# Editing a minibinder against an NAD-dependent epimerase/dehydratase

The target was an NAD-dependent epimerase/dehydratase family protein from Alcaligenaceae.

Target sequence: MPAQPLTGILYAGAGDIAKRCYQQLKHLAVPQWALRRNPNPAETDIPAIQADLTQADSLQQLPVCSHVLYTATPSERSEAGYAAVYETGLNNLLNALDLTALQRFVFVSSTAVYRASESWIDERNPTDPAQFNGIALVKAEQLLRERLGDKLVVIRFSGIYGPERLQWLQRLRKPGWVVPSSPGNWANRIHIDDVVQACSLLLQHPHPEALYVGTDDTPLEQIDLYTSLAEYIGITPPQRDDQAPAQGKRFSNQRLKQLGWTPKWPDTLAGYQAILSAL

Starting binder sequence: MKFDLLDKYSIDIEENEDYLFIYVYDKEDDLDFDALQDYLAEKLTDYEFYIGPKIDDDGEEFIYIYARRR

Co-folded model of the target and the binder:
């Protein structure tokens, strides 16, 4: 099927992914908007539509757009917070969009939809989420597939890191932490620059597949990650538990690379080191 | 099993015959670890337990309590 031109982009969610995608795509000279409850021009130059995804009445006059990037995330870690964004907000948005004009909807999902496995996990693996966050995401993906069919592209990112995502490092300064050090307790990460490259690619590529996993090249044992981060910020590393059971996941990024994605930060530790050196 | 010390936090619990996992979302970073250690030592007498930092696949920060039966 020939690609249709990109004639307008709506960002549902105006966080760091959307802001950075806009900076890469604003040169295209097509209309672009972000849905924001409280627009603040000092924070971003994305043209704003004042709206609340959970309030259908606030969405009555959306512009006609060909492409949507959905990055909205819950304001609280609860079943209600996830339902507000991934059930109520999605339904309200889909009901407000001109779906006949829509050509592509890129939904940012998560590798939380997968269960731990000894084998490498890719897009062909079934979803089997253990917790309410992954369950909510699977339901959102199903809803979107039912409503949008071939217009939907889902990308499931592993743990995103970046300059605006470092607050948790201060928690490592507390004494008494213990981290699994037995094999198979993996951490999977992706740098925000590479998330943005993937989202920009999926908004523009003429023939994407329906589903991608986005992660860097270096799944790490959790103990190696936390030990290195402790060294980078000058603290004592966590204590080790060498008898913990293997509960990790490892993800392949090969489908995304085959589309033309090339991570700037393939190595998790190099990516963290670069961020922390710039502070 | 109920953990009264954790009542003010959003928590998640996974359990099988050998292990207990408790995930605690402490957004305000105000959980007293010494009190938690003492509390769990009394509550989980049949377990050897550990408290560790966690970031999930969504980038959400947790404290997890990992316990295995003796």

All structures and binding effects here were predicted by a model, and experiments might show otherwise.

## Y50F and Y66T

With Y50F and Y66T in the binder, predicted affinity increased relative to the starting design, the first reference. On binder strand 3, Phe50 lay against target Val178 and Asp241 as the tyrosine had, suggesting that the hydroxyl was dispensable. On strand 4, binder Tyr66 had rested on target Asp241, Ala244 and Pro245, whereas the smaller Thr66 only grazed Asp241. Threonine generally suits a strand, but the contacts did not explain the gain, and neither edit was tested alone. Both were carried into the new reference.

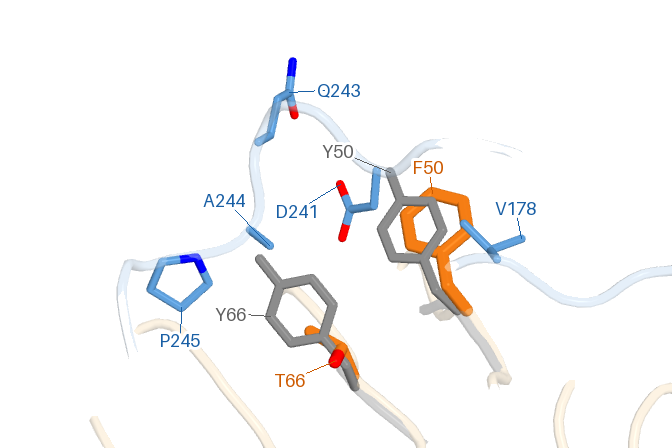
Y50F and Y66T near target Val178, Asp241, Ala244 and Pro245, with old side chains in gray, new ones in orange and target residues in blue. The close-ups each come from a single predicted structure, whose polar contacts are dashed; the text counts only contacts that most of the models share.

## G52S and D58E

Next to the reference, the G52S and D58E variant was predicted to bind the target better. On binder strand 3, Gly52 had hardly reached target Trp177 and Val178, while Ser52 settled against Val179. In a binder loop, Glu58 kept the aspartate's hydrogen bonds to target Tyr82 and Asn133 and, being one methylene longer, also packed against Tyr82. Either small addition may have filled spare room at the interface. Both edits were kept.

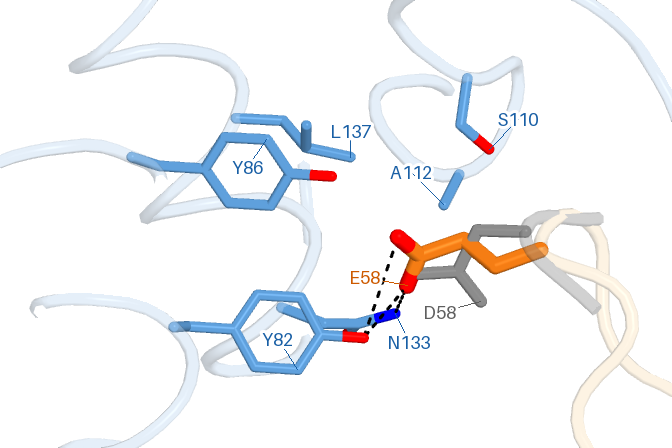
D58E among target Tyr82, Tyr86, Ser110 and Asn133.

## I51L

I51L gave a binder predicted to be on par with the reference. Both isomers at this strand 3 position leaned on target Trp177 and formed a backbone-to-backbone hydrogen bond with Val178, so the branching of the side chain seemed to matter little. Elsewhere, binder Asp29 switched its salt bridge from target Lys174 to Arg171. The reference stayed unchanged.

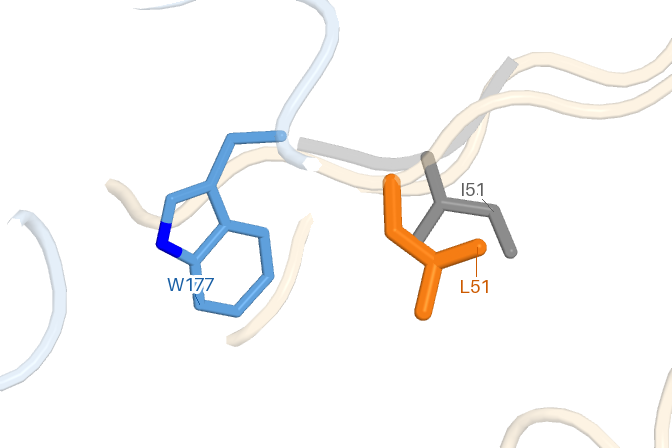
I51L beside target Trp177.

## P53L

The P53L variant seemed, in the model, to bind far less strongly than the reference. Binder Pro53, on strand 3, had fitted against target Trp177 and Tyr226, with a hydrogen bond from its backbone to Tyr226. Leu53 kept Trp177 and reached Arg171 but lost Tyr226. Its backbone bonded to that of target Val178, while binder Ile51 lost its own bond to Val178 and binder Phe50 lost its packing there. The larger, less constrained leucine probably shifted how the strand lay on the target. The edit was dropped.

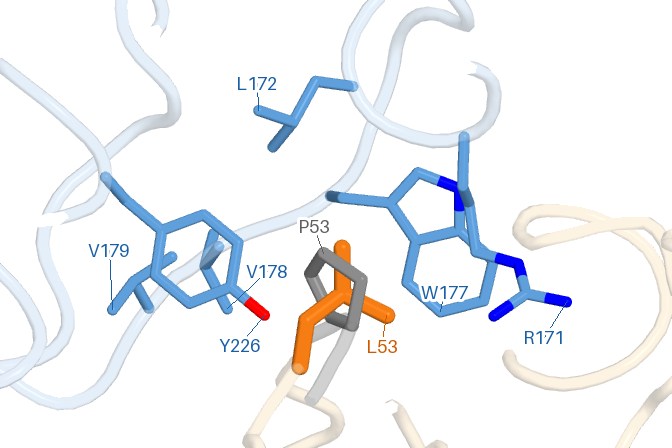
P53L near target Arg171, Trp177, Val178 and Tyr226.

## E14N and R68Q

With E14N and R68Q, computed affinity decreased sharply relative to the reference. Binder position 14, on strand 1, only skimmed the target with either side chain. On strand 4, binder Arg68 had formed a salt bridge with target Asp241 and touched Gln243, whereas the shorter, neutral Gln68 found no lasting partner. Binder Ser10 also lost a hydrogen bond, and Asp12 a salt bridge, to target Arg77. Any of these losses could have contributed, and neither edit could be singled out. Both were discarded.

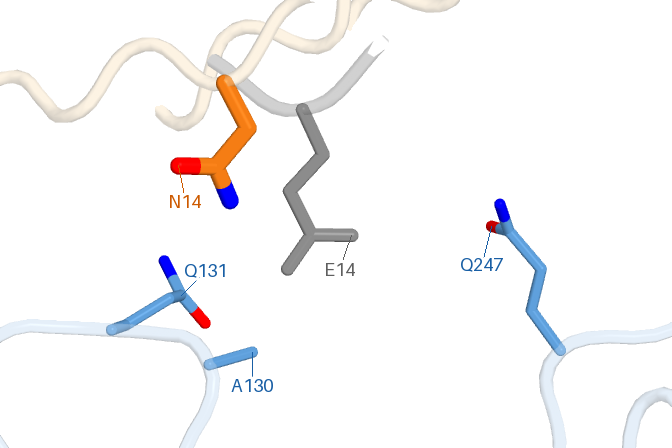
E14N near target Ala130, Gln131 and Gln247.

## D29Y and Y64S

Next to the reference, the D29Y and Y64S variant was expected to bind about equally well. Binder loop residue Asp29 had touched target Arg171 and paired with the charge of Lys174. Tyr29 gave up that salt bridge but lay against target Gln167 and Arg171 and hydrogen-bonded to the backbone of Trp168. On binder strand 4, shrinking Tyr64 to serine removed its contact with target Pro180. Gains and losses may have cancelled, or both sites may have been tolerant. Neither edit was kept.

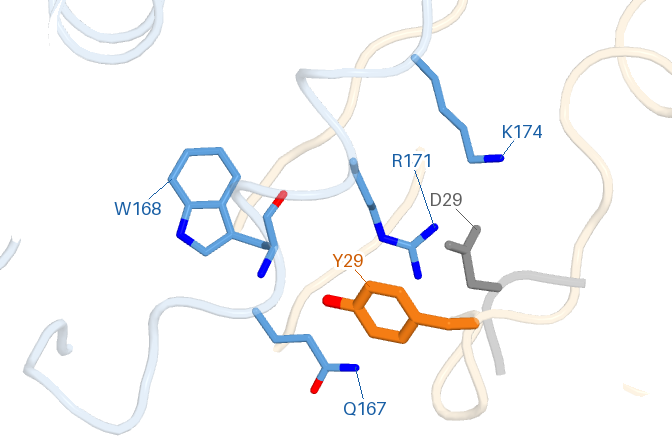
D29Y near target Gln167, Trp168, Arg171 and Lys174.

## D12N

D12N was predicted to give a poorer binder than the reference. On binder strand 1, Asp12 had formed a salt bridge with target Arg77 and touched Gln131. Asn12 packed against target Gln131 and Phe132 but could not supply the charge, and binder Ser10 lost a hydrogen bond to Arg77 as well. Binder Asp56 and Glu58 gained salt bridges to that arginine without rescuing the variant, suggesting that the placement of the charge mattered. The reference retained Asp12.

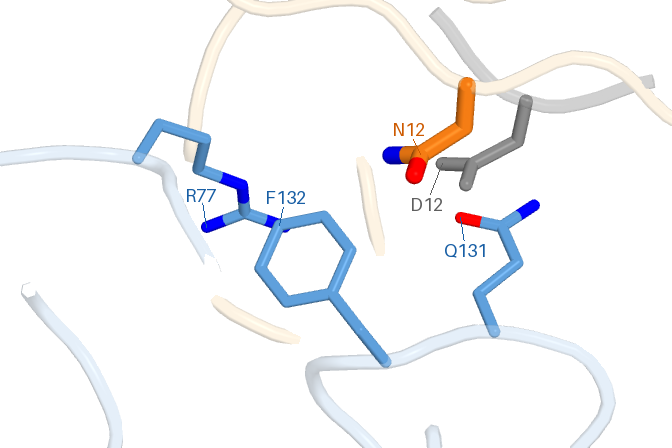
D12N beside target Arg77, Gln131 and Phe132.

## Y25F and P53D

It appeared from the prediction that the Y25F and P53D variant bound much less strongly than the reference. Binder loop residue Tyr25 had rested on target Arg77, and binder Pro53 on target Trp177 and Tyr226. The variant could not be placed reliably on the target, so its contacts were unknown. Putting a carboxylate against aromatic rings was a plausible cost, although the loss of the Tyr25 hydroxyl could not be excluded. Both edits were set aside.

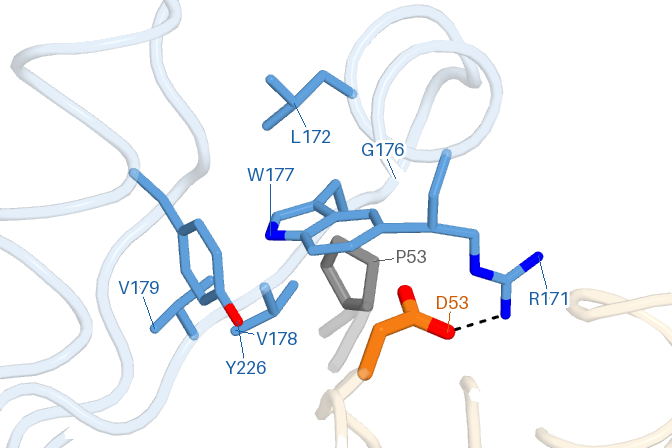
P53D near target Leu172, Trp177, Val178 and Tyr226.

## F21T, E58L and R68K

With F21T, E58L and R68K, predicted affinity fell far below that of the reference. No dependable binding arrangement emerged, leaving only the old contacts as a guide. Binder Phe21, on strand 2, had covered target Pro245 and Gln247, and threonine offered less surface. Leucine could not replace the hydrogen bonds from binder Glu58 to target Tyr82 and Asn133. Lysine preserved the charge that binder Arg68 had presented to target Asp241, but with a shorter reach. Any of the three might have hurt, and none was kept.

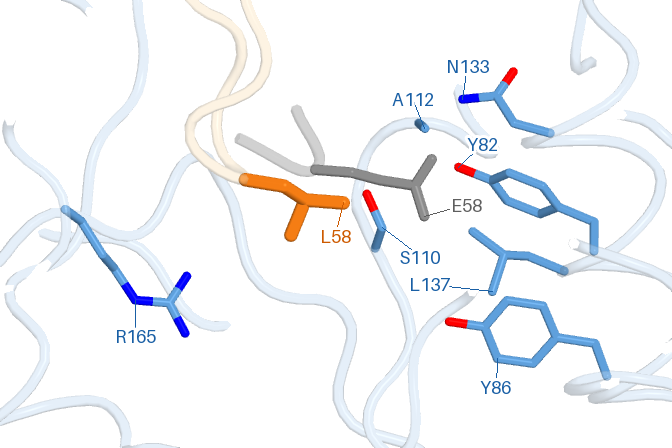
E58L, with the variant laid onto the reference's pose, near target Tyr82, Tyr86 and Asn133.

## Y25N and D26M

Next to the reference, the Y25N and D26M variant bound worse in the model. In this binder loop, Asn25 kept the tyrosine's contact with target Arg77 and added a hydrogen bond, but binder Ser10 and Asp12 lost their polar links to that arginine. The backbone of binder Asp26 had hydrogen-bonded to target Arg171, whereas Met26 made no persistent contact. Disturbance around either arginine may have outweighed the new interactions. The reference was retained.

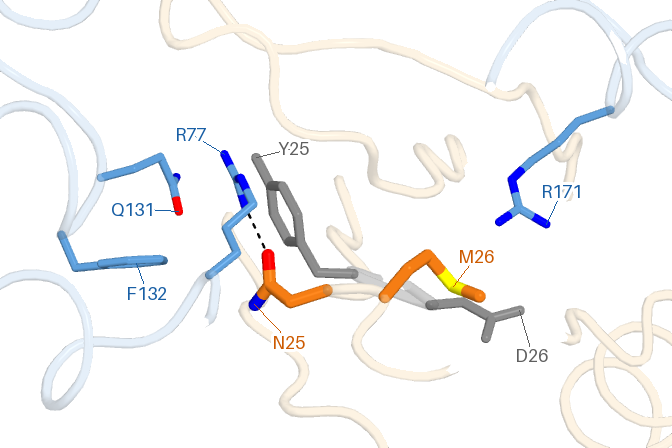
Y25N and D26M near target Arg77, Gln131, Phe132 and Arg171.

## Y19W, F33L and I51L

Together, Y19W, F33L and I51L were predicted to make a better binder than the reference. On binder strand 2, Tyr19 had touched target Pro245, and the broader Trp19 spread across Gln243, Ala244 and Pro245. On binder helix 1, Leu33 kept the phenylalanine's contact with target Trp177 and added Lys174. Binder Leu51 repeated the contacts of isoleucine and had been neutral alone, so the wider packing at 19 or 33 was the likelier cause. The gain came despite the loss of the salt bridge from binder Arg68 to target Asp241, which was apparently not essential. All three edits entered the reference.

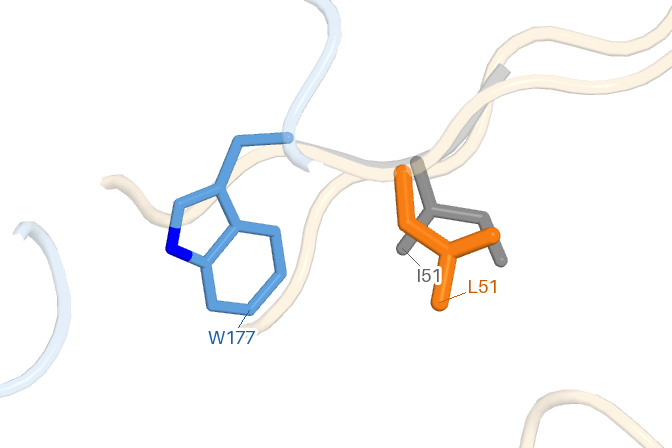
I51L against target Trp177.

## E61A

The E61A variant seemed, by computation, to bind more strongly than the reference. On binder strand 4, Glu61 had touched target Trp168 and Arg171 and formed a salt bridge with the latter. Ala61 retained only the packing against Arg171. Binder Asp26 took up a salt bridge with that arginine, and binder Lys27 gained a hydrogen bond to the backbone of target Ser75. Alanine may have spared the cost of stripping water from a carboxylate while another acid satisfied the arginine. The edit was carried forward.

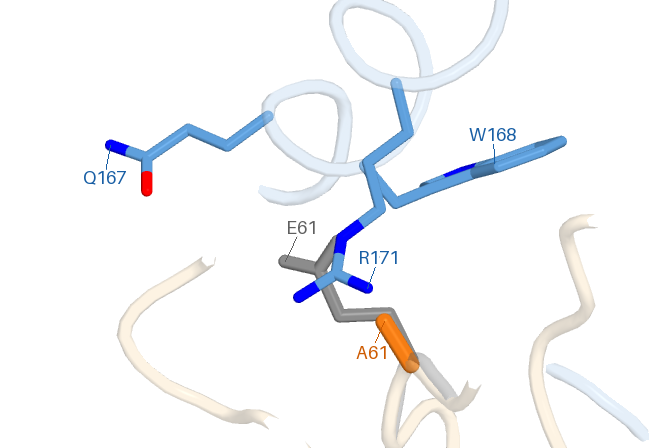
E61A near target Gln167, Trp168 and Arg171.

## L33Y and A61E

With L33Y and A61E, modelled affinity decreased relative to the reference. Binder Tyr33 met target Lys174 and Trp177, as leucine had. Binder Glu61 recovered its salt bridge to target Arg171 and its packing against Trp168, and also bonded to the Trp168 backbone. The added contacts did not explain the decline. Since E61A alone had helped, its reversal probably contributed, while the effect of the tyrosine remained unresolved. Neither edit was adopted.

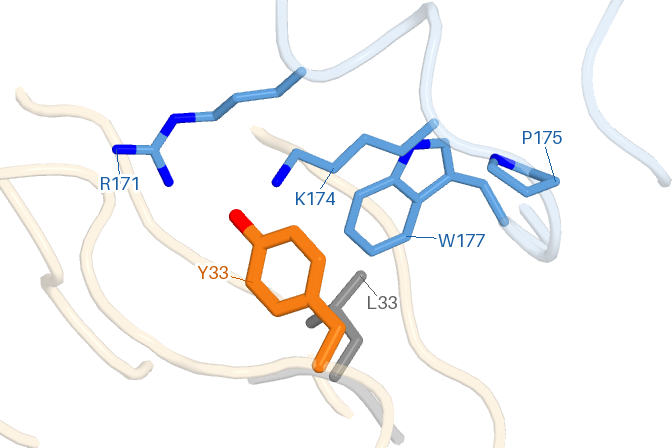
L33Y near target Lys174, Pro175 and Trp177.

## D26P

Next to the reference, the D26P variant was predicted to bind worse. Binder Asp26 had held target Arg171 through a backbone hydrogen bond and a salt bridge, whereas Pro26 merely brushed it. Binder Ser10 and Lys27 also lost their hydrogen bonds to target Arg77 and Ser75, respectively. Proline removed the charge, and its ring may have forced the loop into a less suitable shape. The edit was dropped.

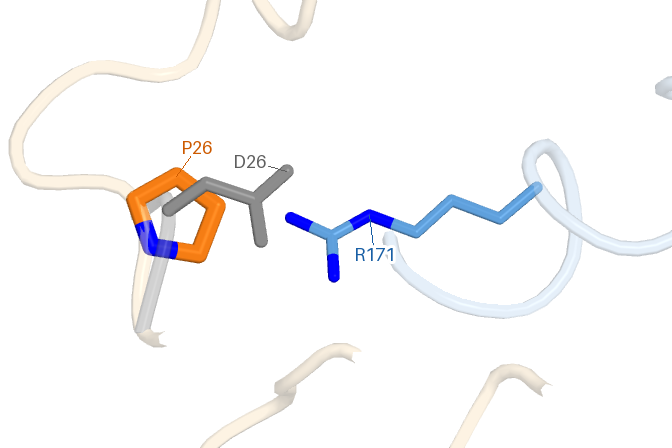
D26P beside target Arg171.

## The resulting design and the target's preferences

The best design was the E61A variant, which also carried Y19W, F33L, Y50F, I51L, G52S, D58E and Y66T. It was predicted to bind far better than the starting design, with a confidently modelled interface.

Final binder sequence: MKFDLLDKYSIDIEENEDWLFIYVYDKEDDLDLDALQDYLAEKLTDYEFFLSPKIDDEGEAFIYITARRR

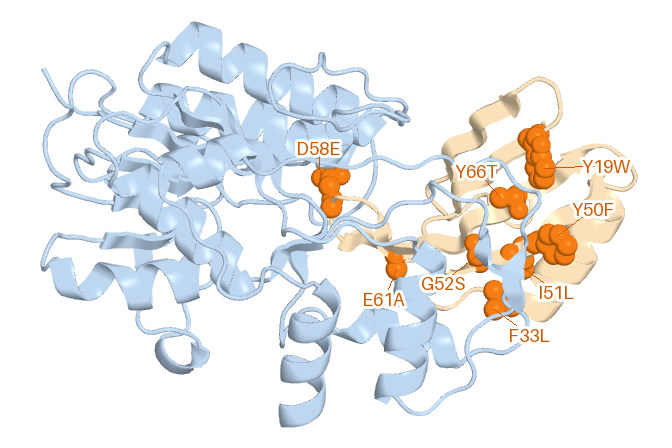
The final complex, with the target in pale blue, the binder in pale orange and side chains that differ from the start as orange spheres.

The predictions favored a binder strand paired with the backbone of target Val178, and nonpolar side chains at binder positions 33, 51, 53 and 63 around target Trp177. Isoleucine and leucine both served at 51, while proline was preferred at 53. Binder Trp19 over target Gln243 to Pro245, Phe50 against Val178 and Ser52 against Val179 all belonged to improved variants, though none was tested alone.

Among polar contacts, the predictions favored well-placed acids: binder Asp12 at target Arg77, supported by binder Ser10; binder Asp26 at target Arg171; and binder Glu58 at target Tyr82 and Asn133. Binder Asp57, never edited, engaged target Thr111, Ala112 and Lys249. At binder position 61, however, a small alanine fared better than a salt-bridging glutamate. The predictions argued against replacing Pro53, removing the charge at 12 or 26, and assuming that more contacts meant stronger binding.